The target is cytochrome b561 from Pseudomonadota, possibly a single domain of it: MLNSTAQIETSNPSRLIRRLCKHWSHKFEVSFDDQQGRIAFGEAQCLLTAGTGSLTAQVQTEDEAQLTRMETVVADHLQRMSADETFNFVWQR

The starting design is an 89-residue minibinder: NPNLVVDENSRDFKELVEGLRELAEAVNRISRREFRRRLRRAISRFARIHGIRLSEREFLHLASELYDVIKDGEPARNLARMFVNFARD

This is the structural model for those sequences.
């Protein structure tokens, strides 16, 4: 299992968790509350954790090519969930 | 449809934005059923122009997402973008 993590600054991490999880809930198994979220993409998953003024996204996958794809997909979708913020994703493996 | 290309300066996109703005302004005065009816009307011309087709299940999911985002106070332009993104997926 490979992992990649990014932390972004956001004024409302709980809203991002809710919006992303709701957006994907018709396609994937999701669970969330105000502080944590999980989206299962089969063998891969995304974990979301609210911090003070921040959101941490972790992608876990079976291989490196899938990891790269999921980093891009998660970053793109999180950016789409906020109208007035621009996020800078620096993924750490 | 991942190949959907939308010009946000086009007349059809601007009309979509205005229709969604009107819907957002009405949201607290109407039932959820009336919200869905007005949403379907608001997106219909844009969807026809761009070949966008939503099943009933897809439409209900979109409506639920947009309802929540409208309650959060998002600008109408962002509502229009959410619809276009939903159609791409």
């Amino acid at each position: 299992m490979l992992n990649s993590t990014a932390q972004i600054e956001t004024s409302n991490p709980s809203r991002l968790i809710r919006r992303l999880c709701k957006h994907w809930s018709h396609k994937f198994e999701v669970s969330f509350d105000d502080q944590q979220g999980r989206i299962a993409f089969g063998e891969a998953q995304c974990l979301l954790t609210a911090g003070t003024g921040s959101l941490t996204a972790q992608v876990q996958t079976e291989d490196e090519a899938q990891l790269t794809r999921m980093e891009t997909v998660v970053a793109d979708h999180l950016q789409r969930m906020s109208a007035d913020e621009t996020f800078n994703f620096v993924w750490q493996r | 449809n991942p190949n959907l290309v939308v010009d946000e300066n086009s007349r059809d996109f601007k009309e979509l934005v205005e229709g969604l703005r009107e819907l957002a302004e009405a949201v607290n005065r109407i039932s959820r059923r009336e919200f869905r009816r007005r949403l379907r009307r608001a997106i219909s011309r844009f969807a026809r122009i761009h070949g966008i087709r939503l099943s009933e299940r897809e439409f209900l999911h979109l409506a639920s997402e947009l309802y929540d985002v409208i309650k959060d106070g998002e600008p109408a332009r962002n509502l229009a973008r959410m619809f276009v993104n939903f159609a791409r997926d």

The site is mostly helical and rich in basic residues. The binder's third helix faces target Arg18, Arg19, Lys22, His23 and His26, while its fourth helix reaches target Arg80 and Ala83.

All structures and effects here are computed, not measured. Each mutant is made from and compared with the reference, the best design so far.

## H61N

What happens when His61, on the binder's third helix, becomes asparagine?

Result: H61N is predicted to be tolerated, without gain, and the reference stays. Asn61 still hydrogen-bonds to and rests against target His26. The hydrogen bonds to the backbone of target Lys22 and His23 disappear, so they seem dispensable.

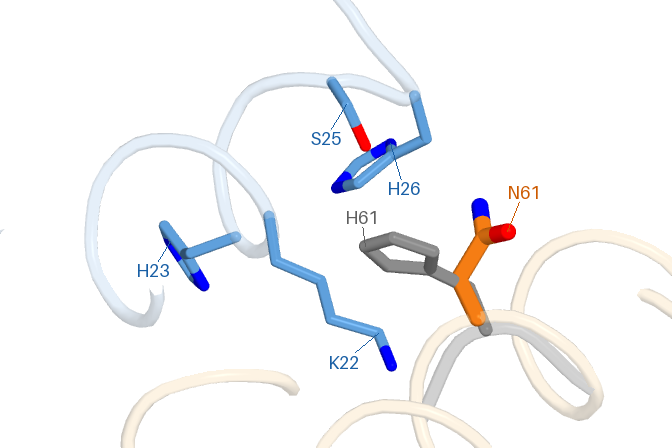
H61N beside target Lys22, His23 and His26, with the old side chain gray, the new one orange and target residues blue. Each close-up shows one of several predicted models, with close polar atoms joined by dashes; the text counts only contacts that most of the models share.

## M82W

How does tryptophan fare at binder position 82, on the fourth helix?

Result: M82W is predicted to bind far better and becomes the reference. Met82 has no steady contact, whereas Trp82 lies against target Arg19 and Met81. A broad aromatic ring suits both arginine and methionine, apparently outweighing the packing that binder Val69 and Glu74 lose against that arginine.

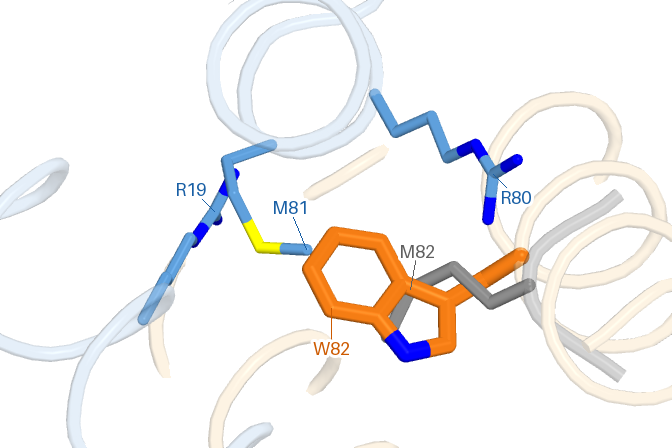
M82W with target Arg19, Arg80 and Met81.

## D68Q+W82R

What if binder Asp68 becomes glutamine and Trp82 becomes arginine?

Result: Computed binding goes down sharply, and the mutant is dropped. It cannot be placed reliably, so its contacts are unknown. Removing the charge that pairs with target Lys22 could hurt, as could replacing the ring with a positive charge near target Arg19.

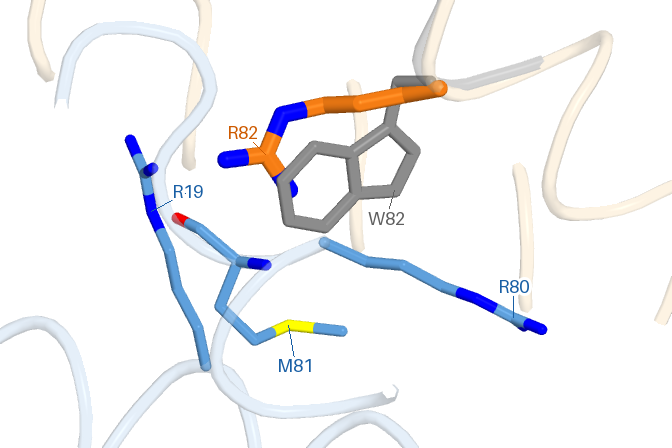
W82R laid onto the reference pose, with target Arg19, Arg80 and Met81.

## F86L

Does it matter whether binder position 86, on the fourth helix, is phenylalanine or leucine?

Result: F86L leaves computed binding about level, and Phe86 stays. Either side chain only grazes target His23. A new hydrogen bond from binder Arg57 to the backbone of target His26 brings no evident benefit.

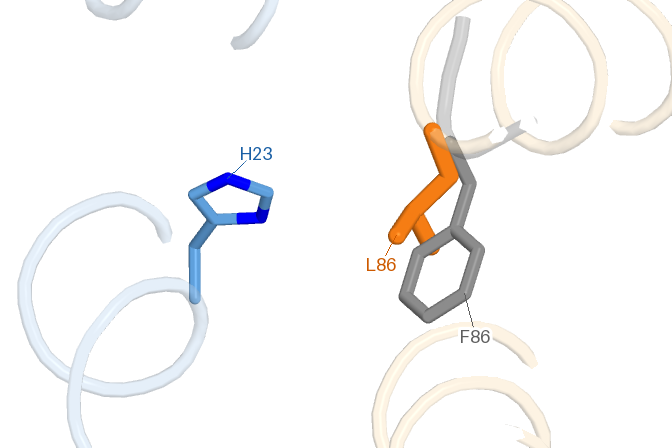
F86L next to target His23.

## V69Y

What does tyrosine do in place of Val69, on the binder's third helix?

Result: V69Y is expected to be a much weaker binder and is set aside. Valine only brushes target Arg19. Tyrosine presses against it while binder Trp82 loses that contact, suggesting that it displaces a more valuable interaction.

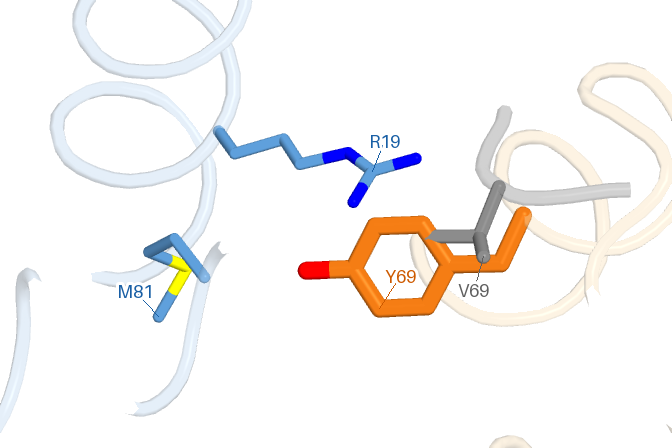
V69Y with target Arg19 and Met81.

## D72T+E74L

What follows when binder Asp72 and the nearby loop residue Glu74 become threonine and leucine?

Result: The pair is predicted to be very damaging and is not kept. In the reference, Asp72 forms salt bridges with target Arg18 and Arg19, and Glu74 with the latter. No trustworthy pose emerges for the mutant. Lost charge pairing is a plausible cause, though neither mutation can be singled out.

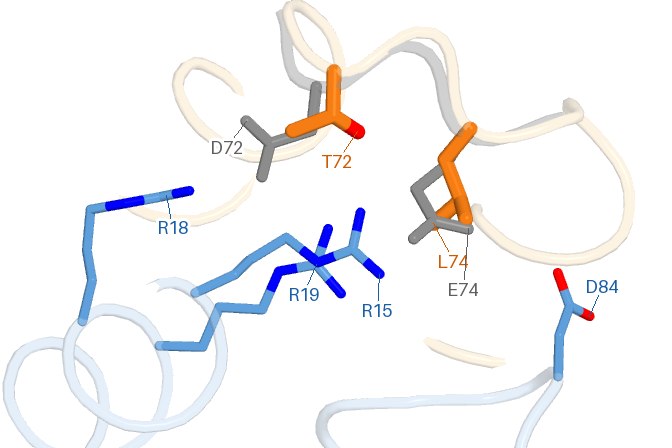
D72T+E74L laid onto the reference pose, with target Arg15, Arg18, Arg19 and Asp84.

## W82G+N85W

What if the binder's tryptophan moves one helical turn, to position 85, leaving glycine behind?

Result: This mutant is predicted to bind far worse, so the reference stands. Asn85 touches only target Arg80, while Trp85 adds target His23, His77 and Met81. However, Gly82 makes no steady contact, and binder Asp89 loses its salt bridge. The new packing apparently cannot compensate, and glycine may also loosen the helix.

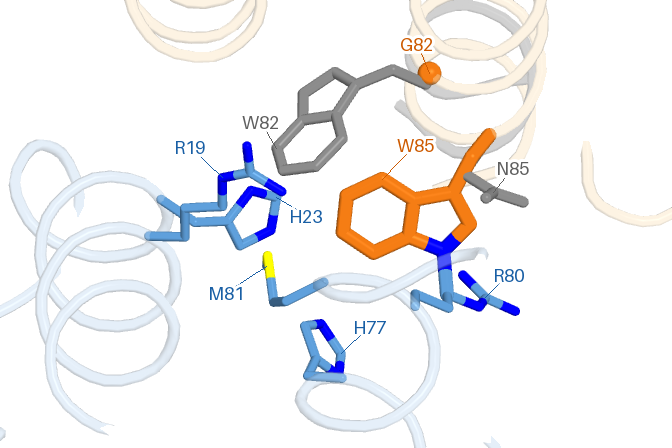
W82G+N85W among target Arg19, His23, His77, Arg80 and Met81.

## W82E

How does glutamate compare with tryptophan at binder position 82?

Result: Computed binding falls steeply with W82E, and Trp82 stays. Glu82 forms a salt bridge with target Arg19 but gives up the packing against target Arg19 and Met81. This position seems to need a large contact surface more than a complementary charge.

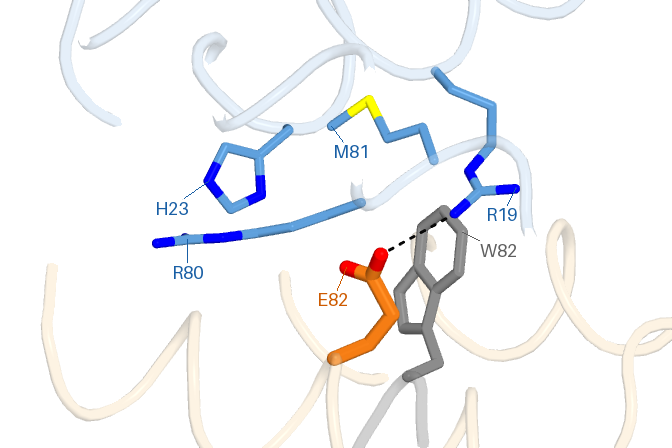
W82E with target Arg19, His23, Arg80 and Met81.

## E65L

What comes of putting leucine in place of Glu65, on the binder's third helix?

Result: E65L is predicted to be strongly damaging and is discarded. Leucine contacts target Lys22 and His23 but cannot make glutamate's hydrogen bond to that histidine. The backbone of binder Ser64 also loses its bond to the lysine. Nonpolar contact appears a poor substitute here.

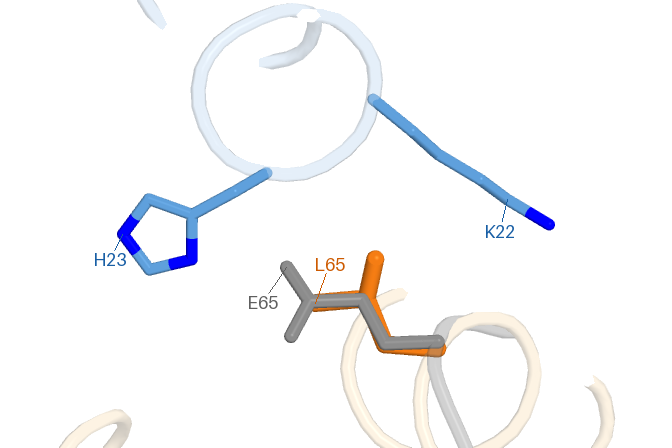
E65L beside target Lys22 and His23.

## V69L

And how does leucine fare at binder position 69?

Result: V69L is predicted to bind worse, so valine stays. Like tyrosine, leucine gains contact with target Arg19 as binder Trp82 loses it, although the penalty is smaller. Both larger residues seem to compete with the tryptophan.

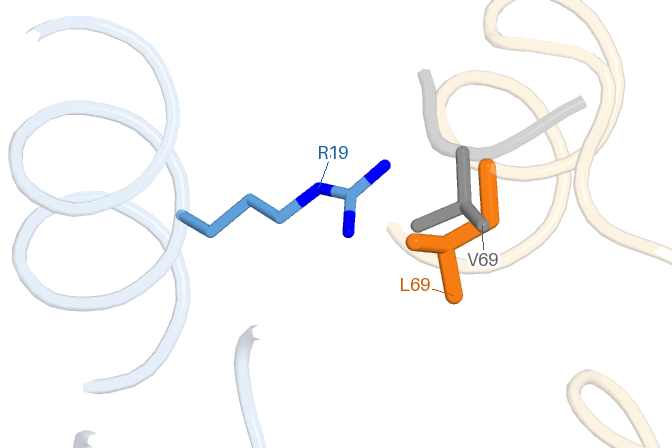
V69L next to target Arg19.

## N78G+D89G

What happens with glycine at both Asn78, on the binder's fourth helix, and its terminal Asp89?

Result: Computed binding goes down, and neither mutation is kept. Position 78 loses touch with target Ala83. Position 89 trades a hydrogen bond to target His23 and a salt bridge with target Arg80 for a backbone hydrogen bond to that arginine. Either change could explain the decline.

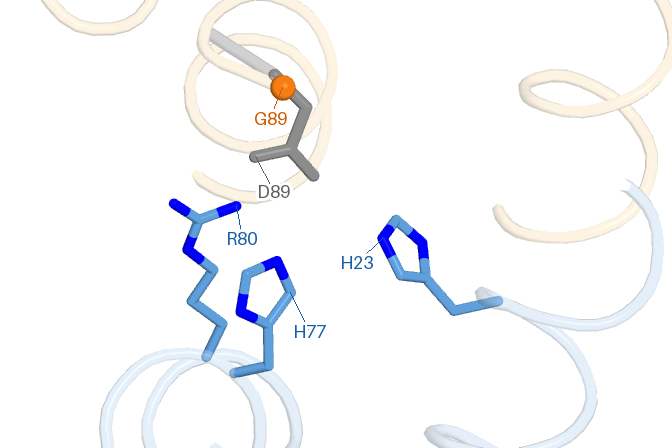
D89G with target His23, His77 and Arg80.

## D72Y

What does tyrosine do in place of Asp72, on the binder's third helix?

Result: D72Y is expected to be a far weaker binder and is rejected. Its placement is too uncertain to read contacts from. Tyrosine lacks the charge that pairs with target Arg18 and Arg19, and its bulk may also interfere.

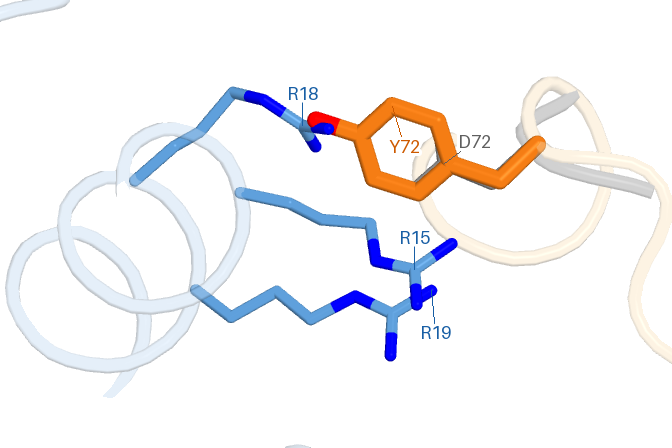
D72Y laid onto the reference pose, with target Arg15, Arg18 and Arg19.

## H61F

How does binder position 61 respond to phenylalanine?

Result: H61F is predicted to bind much worse, and His61 stays. No dependable complex is obtained. Histidine and asparagine both hydrogen-bond to target His26, which a phenylalanine side chain cannot do, so polarity probably matters more than a ring.

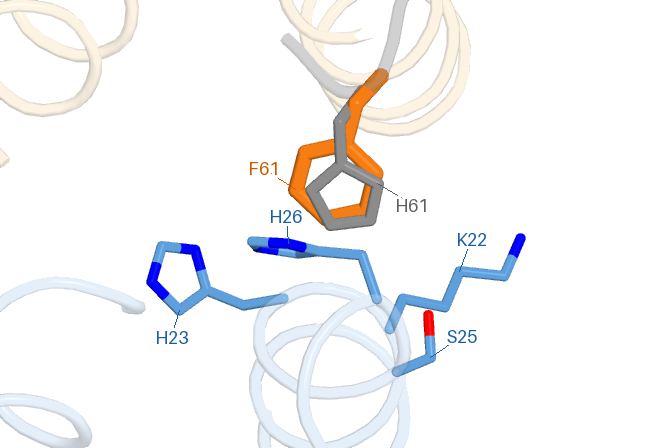
H61F laid onto the reference pose, with target Lys22, His23 and His26.

## D72E+D89E

What if binder Asp72 and Asp89 each grow by one carbon?

Result: D72E+D89E is predicted to be advantageous and becomes the reference. Glu72 keeps the salt bridges with target Arg18 and Arg19. Glu89 retains the bonds to target His23 and Arg80, adding packing against that arginine and a hydrogen bond to target His77. Longer reach with the same charge may help, but this mutant does not separate the two mutations.

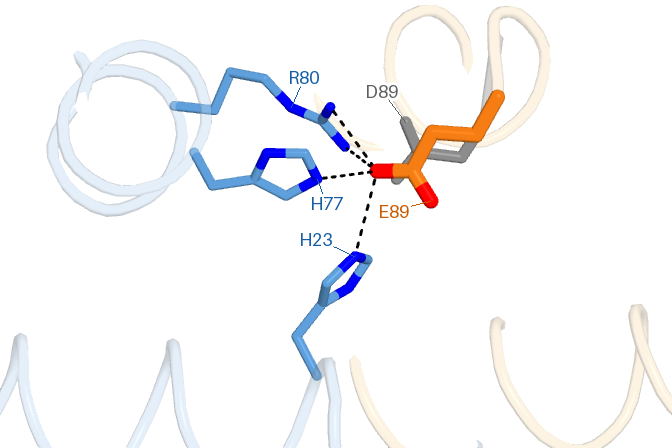
D89E with target His23, His77 and Arg80.

## N78F

What does phenylalanine do at binder position 78?

Result: Computed binding goes up, and N78F joins the reference. Asn78 only skims target Ala83, whereas Phe78 covers target Met81, Ser82 and Ala83, probably burying more surface where the target's helix meets a loop. Binder Glu74 also gains a salt bridge with target Arg15, and binder Phe86 settles against target His23.

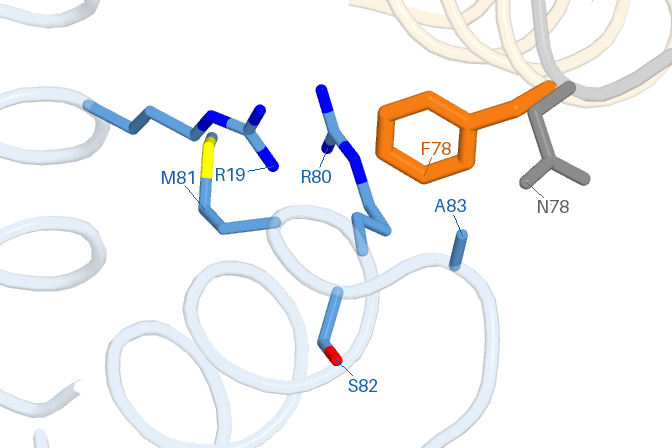
N78F with target Arg80, Met81, Ser82 and Ala83.

## E89D

What happens when binder position 89 returns to aspartate?

Result: E89D is predicted to bind about as well, and Glu89 stays. Aspartate keeps the hydrogen bonds to target His23 and His77 and the salt bridge with target Arg80, losing only some packing. Length seems unimportant here, hinting that D72E contributes to the earlier gain, although the background now differs.

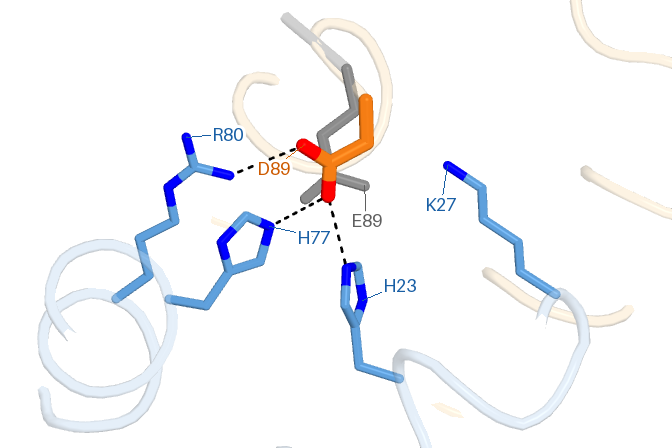
E89D with target His23, Lys27, His77 and Arg80.

## F78Y

What does adding a hydroxyl to binder Phe78 do?

Result: F78Y is predicted to be tolerated but no better, so Phe78 remains. Tyrosine hydrogen-bonds to the backbone of target Arg80, Met81 and Ser82. It stops packing against the methionine, and binder Phe86 loses its packing with target His23, so gains and losses may cancel.

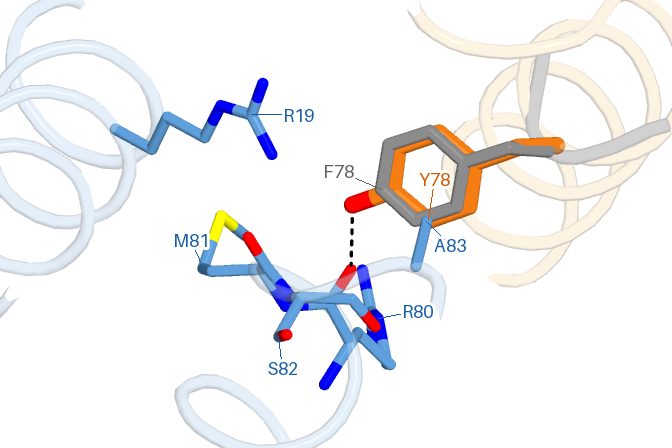
F78Y with target Arg80, Met81, Ser82 and Ala83.

## E74M

How does methionine fare in place of the binder's loop residue Glu74?

Result: E74M is expected to be a much weaker binder and is not adopted. Methionine lies against target Arg19 and Ala83, but the salt bridges with target Arg15 and Arg19 vanish, as does binder Phe86's packing with target His23. Charge appears to be what counts in this loop.

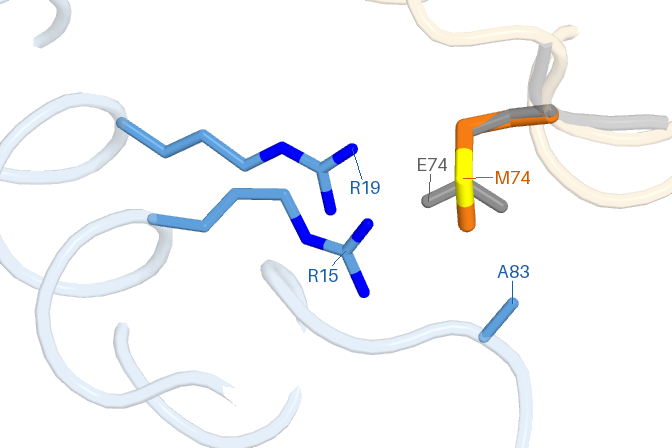
E74M with target Arg15, Arg19 and Ala83.

## What the predictions favor

The best design overall, predicted to bind far better than the start, carries D72E+N78F+M82W+D89E: NPNLVVDENSRDFKELVEGLRELAEAVNRISRREFRRRLRRAISRFARIHGIRLSEREFLHLASELYDVIKEGEPARFLARWFVNFARE

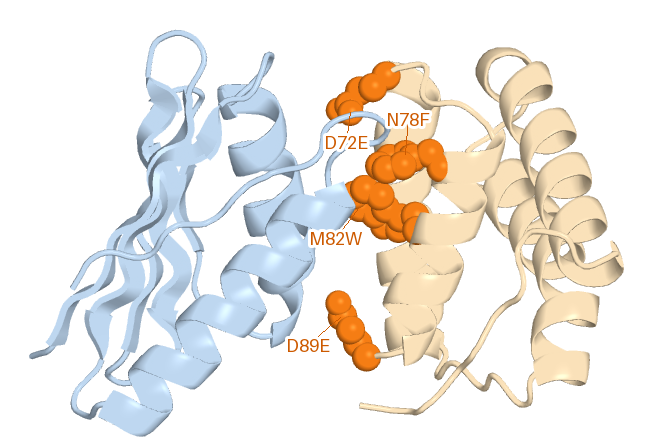
The final complex, with the target pale blue, the binder pale orange and side chains that differ from the start as orange spheres.

The predictions favor aromatic packing from the binder's fourth helix: tryptophan at 82 against target Arg19 and Met81, and phenylalanine or tyrosine at 78 over target Ser82 and Ala83.

Around these rings, they favor acids at binder positions 72 and 74, facing target Arg19 and its neighboring arginines. Either acid serves at 89, opposite target Arg80. Binder Asp68 pairs with target Lys22, though it is never tested alone. The target's histidines appear to prefer hydrogen-bonding partners: histidine or asparagine at binder position 61, and glutamate at 65.

The predictions argue against replacing these polar residues with hydrophobic ones, putting a charge at binder position 82, or enlarging binder Val69. An added contact can cost more than it brings when it displaces the tryptophan's packing or removes a salt bridge.